The target is a DUF427 domain-containing protein from Rhodospirillaceae.

Target sequence: MSLPNPAPGFLKHSDRSMNYSHSDKTIKVLFNEAILATTKGCIILIEENYSPVIYIPADDIRFEFMEKTQCSTYCPFKGTASYWNIKSDQNFEENAAWSYLDPFDEALIIRGYLAFYPNKVSAINIY

Starting nanobody (VHH), numbered sequentially along the chain: QVQLQESGGGLVQPGGSLRLSCAASGFTFDEYDMSWVRQAPGEGREWVSTIMVYSDFLYYADSVEGRFTIARDNVKNTLYLLMDSLKSDDTAVYYCARLRFGGPDPGKAYWGQGTQVTVSS

In silico complex, binder last:
């Protein structure tokens, strides 16, 4: 049994819209010639006033191309984000993906999922 | 400087159609997700639809799915909203928006001035 860990952001912004939904679409993330991820299990987050974000299950990530960093950032609605570099042969992108490894209660559905900065990968293809 | 300018609104009867356009300038249009958001009188802003930068991944609010189509022309730097089967509940000011990035370090949202859509018999 875990203790409650509610997001403090909702104390000030109780009506903040954050919609998490499963998608049955196939997602493939490409970095040059490497396929970083292929999944049918992603979660799409739609937040009021924010662009949608595709969260990919950790089990569907090729972590041999990923290198965890010491970078972190804080979101009062989700928690502290951890970051990964992408490294493949001669190619490298710093802090190109993030994940909430211990999110607040409201964001538990994306616990451990990774999301990528679109401008730091070659493609995020959706079928 | 980011600029978004909507056009194509107007008065239409229920069941009618309209096409909204949004001319974008001041940024590299094809590198950003683009969205439509609407605001009815006395209401908060309601997200309508988003088209993502790297695919034809199109998202719609439940209230408009099947009736509205979002599209983009990256050559003309123009965002579109094709609205069919319009209902009185669709009456609102429609805004073109480059919303905040949904990940960490989201930056700013940018909004157009809006275009009025009125559905009335």
């Amino acid at each position: 049994m875990s203790l409650p860990n509610p997001a403090p952001g909702f104390l000030k912004h109780s009506d903040r819209s954050m919609n998490y939904s499963h998608s049955d679409k196939t997602i493939k993330v490409l970095f040059n010639e490497a396929i970083l991820a292929t999944t049918k299990g992603c979660i799409i987050l739609i937040e009021e006033n924010y662009s949608p974000v595709i969260y990919i299950p950790a089990d569907d990530i090729r972590f041999e191309f990923m290198e965890k960093t010491q970078c972190s950032t804080y979101c009062p609605f989700k928690g502290t984000a951890s970051y990964w570099n992408i490294k493949s042969d001669q190619n490298f992108e710093e802090n190109a993906a993030w994940s909430y490894l211990d999110p607040f209660d409201e964001a538990l559905i994306i616990r451990g999922y990774l999301a990528f900065y679109p401008n730091k990968v070659s493609a995020i293809n959706i079928y | 400087q980011v600029q978004l300018q909507e056009s194509g609104g107007g008065l239409v009867q229920p069941g009618g159609s309209l096409r909204l356009s949004c001319a974008a300038s001041g940024f590299t249009f094809d590198e950003y997700d683009m969205s439509w958001v609407r605001q009815a009188p006395g209401e908060g802003r309601e997200w309508v639809s988003t088209i993502m930068v790297y695919s034809d991944f199109l998202y719609y609010a439940d209230s408009v799915e099947g009736r509205f189509t979002i599209a983009r022309d990256n050559v003309k730097n123009t965002l579109y909203l094709l609205m069919d089967s319009l209902k009185s509940d669709d009456t609102a000011v429609y805004y073109c928006a480059r919303l905040r990035f949904g990940g960490p370090d989201p930056g700013k949202a940018y909004w157009g001035q809006g275009t009025q859509v009125t559905v009335s018999s």

All structures and binding effects here are model predictions, so experiments might show something different.

## Step 1: CDR3 position 100

R100->E is predicted to bind far worse than the starting design, which is the first incumbent. Binder R100 lies against target Y50, while its backbone hydrogen bonds to target N49 and S51. The mutant cannot be placed reliably. Glutamate has the same backbone groups, so the likely problem is its shorter, negatively charged side chain.

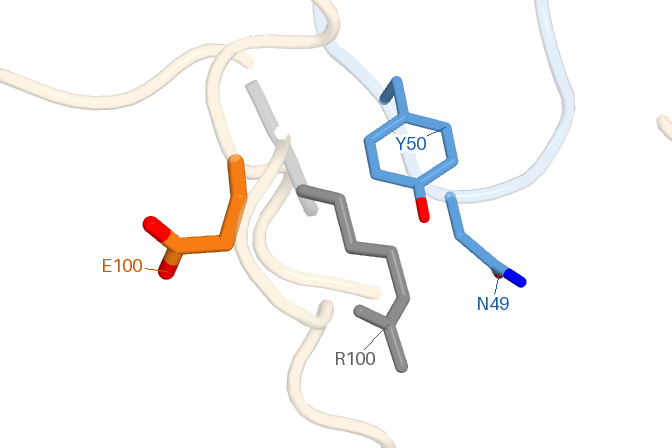
R100->E near target N49 and Y50, with the old side chain gray, the new one orange and target residues blue. Dashes in these pictures mark polar contacts in a single prediction; only those that persist from model to model count as bonds in the text.

## Step 2: CDR3 position 106

With P106->I in place, the binder is expected to bind far worse. Binder P106 rests on target Y50, and no dependable binding mode emerges with isoleucine. Both residues are nonpolar, which suggests that proline's restraint on the shape of CDR3 matters more than the contact itself.

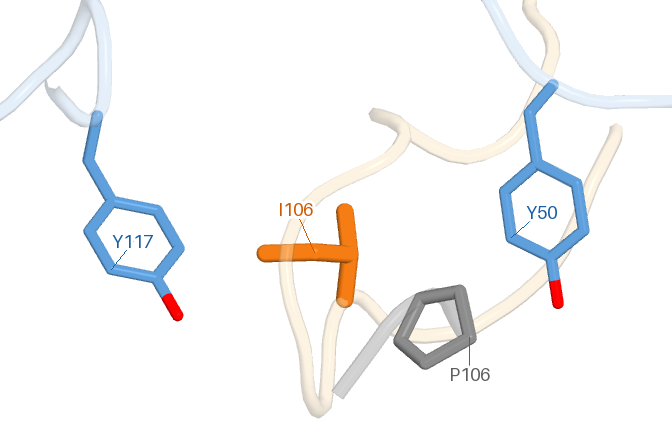
P106->I beside target Y50 and Y117.

## Step 3: CDR3 position 101

Introducing F101->V lowers the predicted affinity. Binder F101 sits against target W98, Y117 and P118, a patch of rings well suited to a flat hydrophobic side chain. The mutant's placement is uncertain, but valine is probably too short to cover that surface.

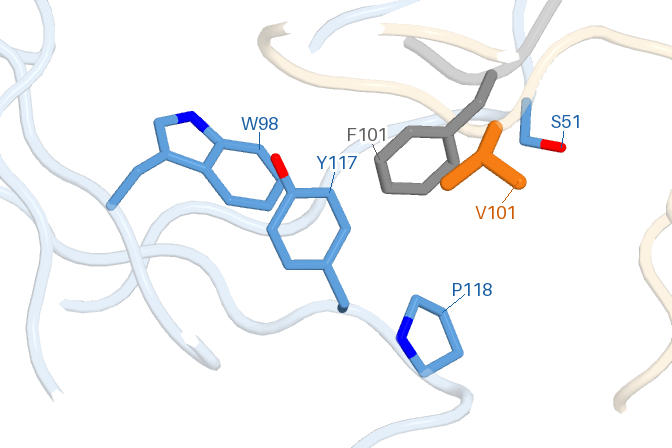
F101->V with target S51, W98, Y117 and P118.

## Step 4: CDR3 positions 100 and 101

Against the incumbent, R100->E/F101->V comes out far worse in the prediction. It replaces both the arginine on target Y50 and the ring on target W98, Y117 and P118, and no convincing complex results. Each mutation is harmful alone, and there is no sign that either compensates for the other.

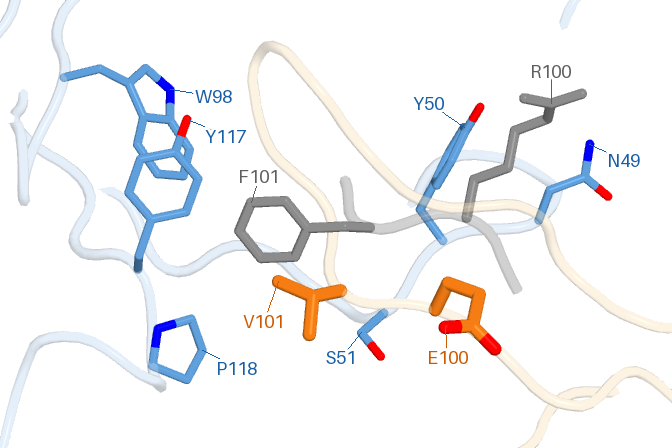
R100->E/F101->V among target N49, Y50, S51, W98, Y117 and P118.

## Step 5: CDR3 position 104

With P104->E, modelled binding stays about the same, and the incumbent is kept. Binder P104 touches target Y83 and W98, with a backbone hydrogen bond to target Y117. Glutamate instead meets target T73, Y74 and C75.

Other contacts shift too. Binder F101 leaves target W98 and binder P106 leaves target Y50, while binder S55 reaches target I124 and binder A109 reaches target N49. The gains and losses may roughly cancel.

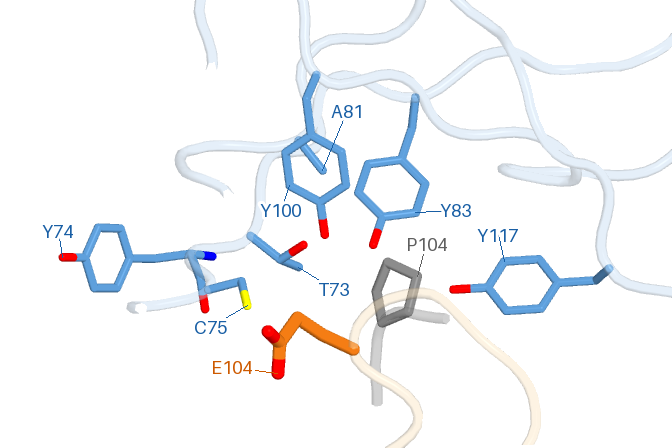
P104->E near target T73, Y74, C75, Y83 and Y117.

## Step 6: CDR3 position 101

Introducing F101->Y sharply reduces the predicted affinity. It adds only a hydroxyl to the ring facing target W98, Y117 and P118, yet the binder no longer has a trustworthy placement. The hydroxyl may crowd the site or be buried without a partner. Taken with valine, this suggests a site selective for both size and polarity.

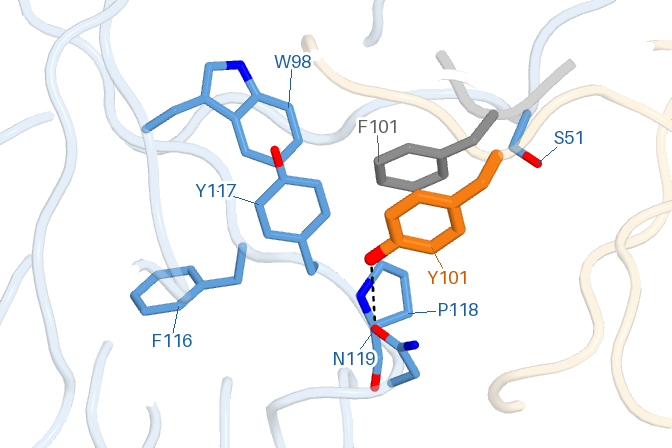
F101->Y alongside target W98, F116, Y117, P118 and N119.

## Step 7: CDR3 position 100

R100->V ranks below the incumbent in computed binding. The mutant's geometry is unresolved, so it is unclear whether the backbone bonds to target N49 and S51 survive. Valine presumably cannot lie along target Y50 as arginine does. Its penalty is smaller than glutamate's, hinting that negative charge carries an extra cost.

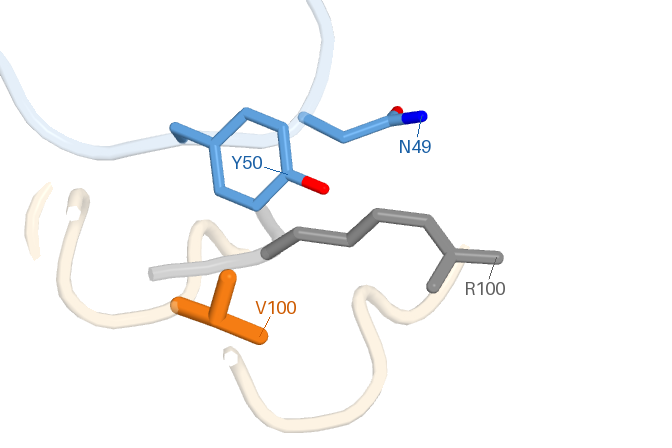
R100->V next to target N49 and Y50.

## Step 8: CDR2 positions 54 and 59

With Y54->V/Y59->S in place, the binder is predicted to bind worse. Binder Y54 only grazes target P118, N119 and I124, and valine keeps just a faint touch on I124. Binder Y59 covers target I44, I46 and P52, whereas serine scarcely reaches I46. Uncovering that hydrophobic patch is a plausible cause, although neither mutation is tested alone.

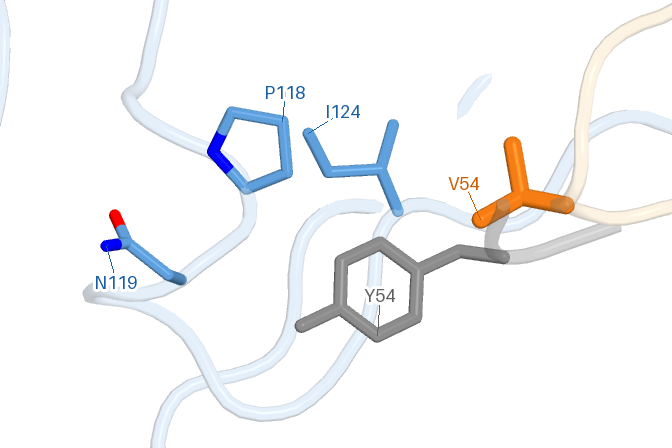
Y54->V near target P118, N119 and I124.

## Step 9: CDR2 position 54

Introducing Y54->R raises the predicted affinity, and this variant becomes the incumbent. Where tyrosine is barely engaged, arginine lies against target N119 and hydrogen bonds to the backbone of target N119 and V121. Its own backbone pairs with that of target I124.

Binder S55 and D56 also gain hydrogen bonds to the backbone of target I124 and I126, respectively, though binder P106 loses target Y50. Arginine's long reach and hydrogen bond donors seem to secure CDR2 along this target strand.

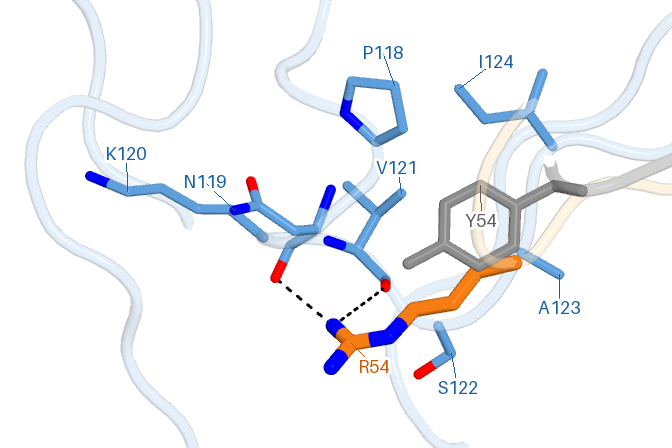
Y54->R with the target stretch from P118 to I124.

## Step 10: positions 57 and 102

Compared with the incumbent, now carrying R54, F57->G/G102->S is computed to bind worse. In CDR2, F57 presses on target I54 and I126, while glycine only skims target I124 and I126. In CDR3, serine makes firmer contact with target W98 than G102 does.

Binder E65 gains a salt bridge to target K25, but binder D33 loses target S51 and binder R54 loses its backbone pairing with target I124. Removing the ring may be the main cost, but the pair cannot establish that.

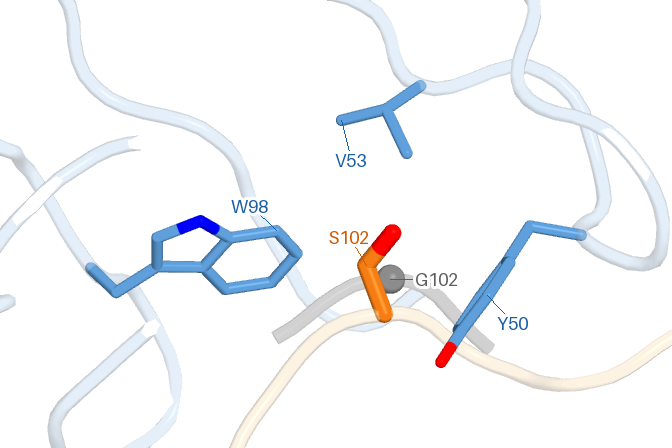
G102->S beside target Y50, V53 and W98.

## Step 11: CDR2 position 54

With R54->L in place, expected binding is far weaker, and the complex cannot be modelled with confidence. Leucine's side chain cannot donate arginine's hydrogen bonds to the backbone of target N119 and V121, so hydrophobic bulk appears to be a poor substitute here.

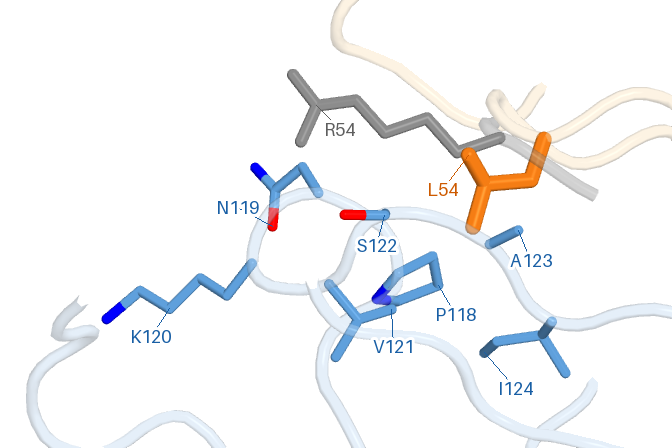
R54->L, with the variant laid onto the earlier design's pose, near target P118 to I124.

## Step 12: CDR2 position 53

Introducing V53->L into the binder leaves its predicted affinity essentially unchanged, so valine stays. Leucine turns a glancing contact with target P118 into packing against P118 and N119. Meanwhile binder D56 loses its hydrogen bond to the backbone of target I126, which may offset the gain.

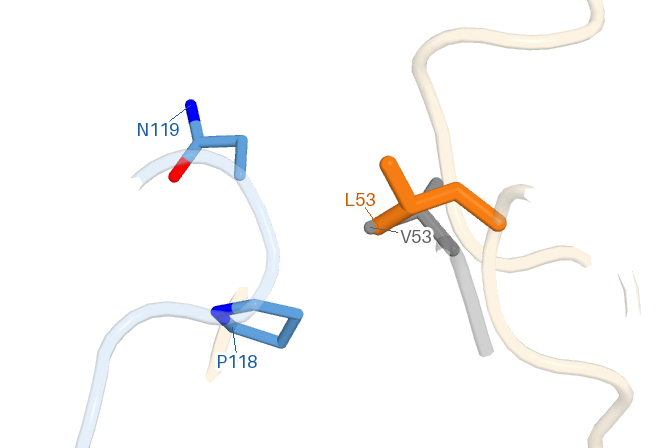
Binder V53->L next to target P118 and N119.

## Step 13: positions 57 and 109

F57->Y/A109->V beats the incumbent in predicted binding, and both mutations are carried forward. Binder F57 contacts target I54 and I126. Tyrosine lies against target K25, I27, I44 and I126 and adds a hydrogen bond to target S23, so a hydroxyl has a partner here.

In CDR3, valine settles against target N49, which alanine hardly reaches. Either change could contribute, and the credit belongs to the pair.

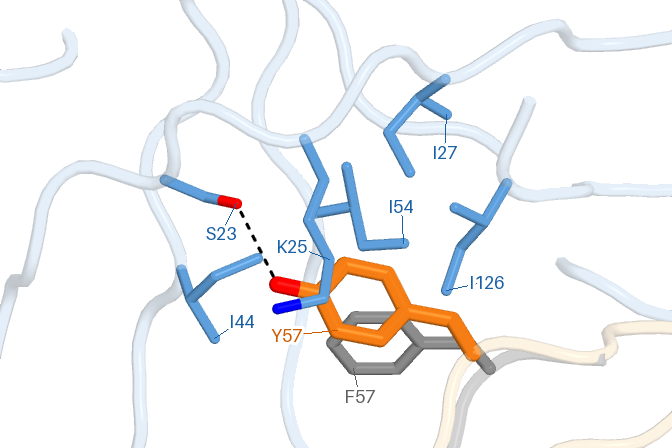
F57->Y among target S23, K25, I27, I44, I54 and I126.

## Step 14: CDR3 position 104

With P104->I, the binder is expected to bind about as well as before, and proline is retained. In this incumbent, P104 touches target T73 and Y83. Isoleucine keeps both, adds target C71, and hydrogen bonds through its backbone to target Y83 and Y117. The extra contacts bring no clear benefit, which, alongside the glutamate result, suggests a tolerant position.

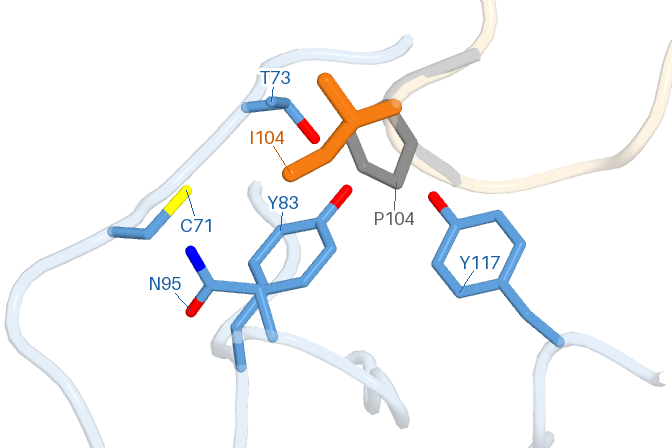
P104->I near target C71, T73, Y83, N95 and Y117.

## Step 15: positions 54 and 101

Introducing R54->Y/F101->L greatly decreases the modelled affinity. Tyrosine keeps the backbone pairing with target I124 but lacks arginine's hydrogen bonds to target N119 and V121, and binder D56 lets go of target N125 and I126. Binder F101 sits firmly on target Y117 and P118, whereas leucine only brushes target V53, P118 and N119. Both loops appear to loosen, and the cost cannot be divided between them.

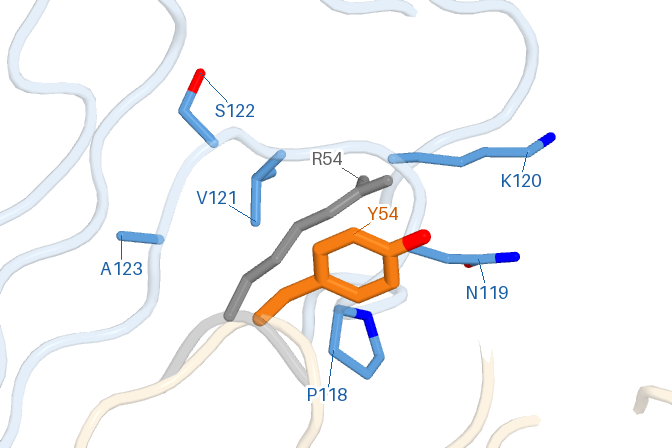
R54->Y with the target stretch from P118 to A123.

## Step 16: CDR2 position 59

Set against the incumbent, Y59->I is predicted to bind better and takes its place. Binder Y59 contacts target I44, P52 and I54, while isoleucine keeps only P52, so the contacts do not explain the gain. A compact hydrophobic side chain may simply fit more comfortably near binder Y57.

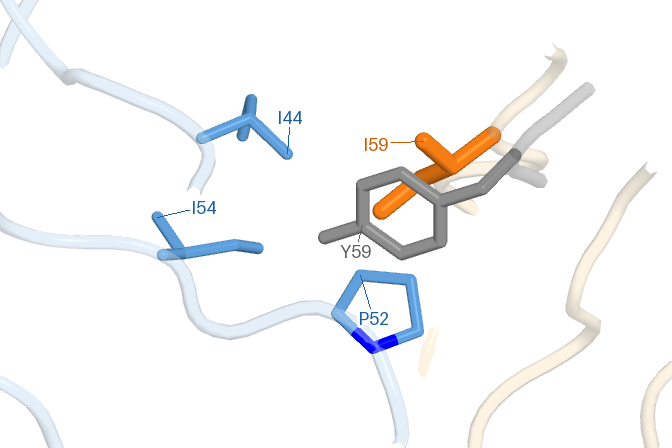
Y59->I beside target I44, P52 and I54.

## Step 17: CDR2 position 54

With R54->Y alone, predicted binding is far worse, so arginine stays. Tyrosine finds hydrophobic contacts with target I54, P118, I124 and I126, but the hydrogen bonds to the backbone of target N119 and I124 disappear. Binder V53, S55 and D56 also lose interactions with target N119, I124 and N125, respectively. This supports the idea that arginine holds the surrounding CDR2 segment in position.

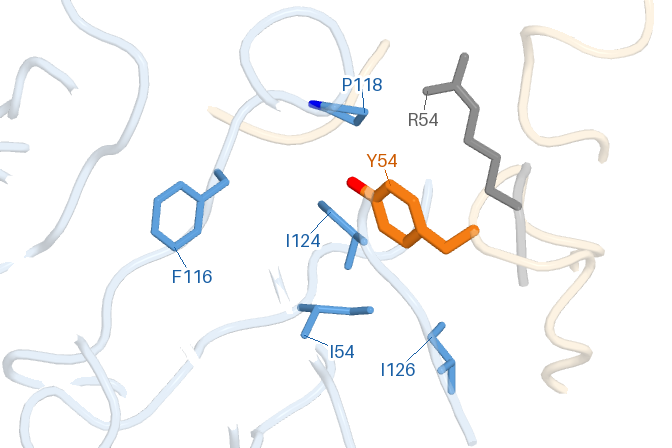
R54->Y, with the old binder laid onto the new pose, near target I54, F116, P118, I124 and I126.

## The resulting design

The best design in the series carries Y54->R/F57->Y/Y59->I/A109->V. It is predicted to bind far better than the start, and its interface is modelled with confidence.

Final sequence: QVQLQESGGGLVQPGGSLRLSCAASGFTFDEYDMSWVRQAPGEGREWVSTIMVRSDYLIYADSVEGRFTIARDNVKNTLYLLMDSLKSDDTAVYYCARLRFGGPDPGKVYWGQGTQVTVSS

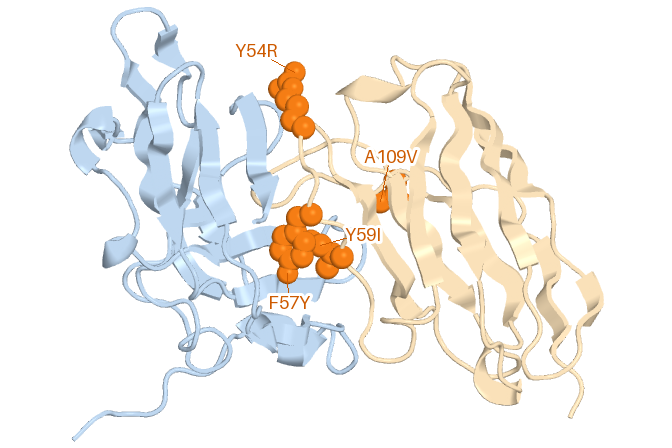
The whole final complex, with the target pale blue, the binder pale orange and side chains that differ from the start as orange spheres.

## What this target wants from a binder

The predictions favor a CDR2 that hydrogen bonds along the target backbone from N119 to I126. That calls for arginine at binder position 54, supported by S55 and D56. At binder position 57 they favor an aromatic ring on the target's isoleucine patch, with tyrosine also reaching target S23, although its benefit is seen only together with binder V109. At binder position 59, isoleucine on target P52 is preferred to tyrosine.

In CDR3, they favor keeping R100 against the target's N49 to S51 loop, F101 beside target P118, and P106, probably for loop shape. Binder positions 53 and 104 accept the substitutions tried, without clear gain.

The binder changes to avoid are tyrosine or leucine at 54, glutamate or valine at 100, valine or tyrosine at 101, and isoleucine at 106. Very small residues at 57 and 59 also look risky, though that evidence comes only from paired mutations.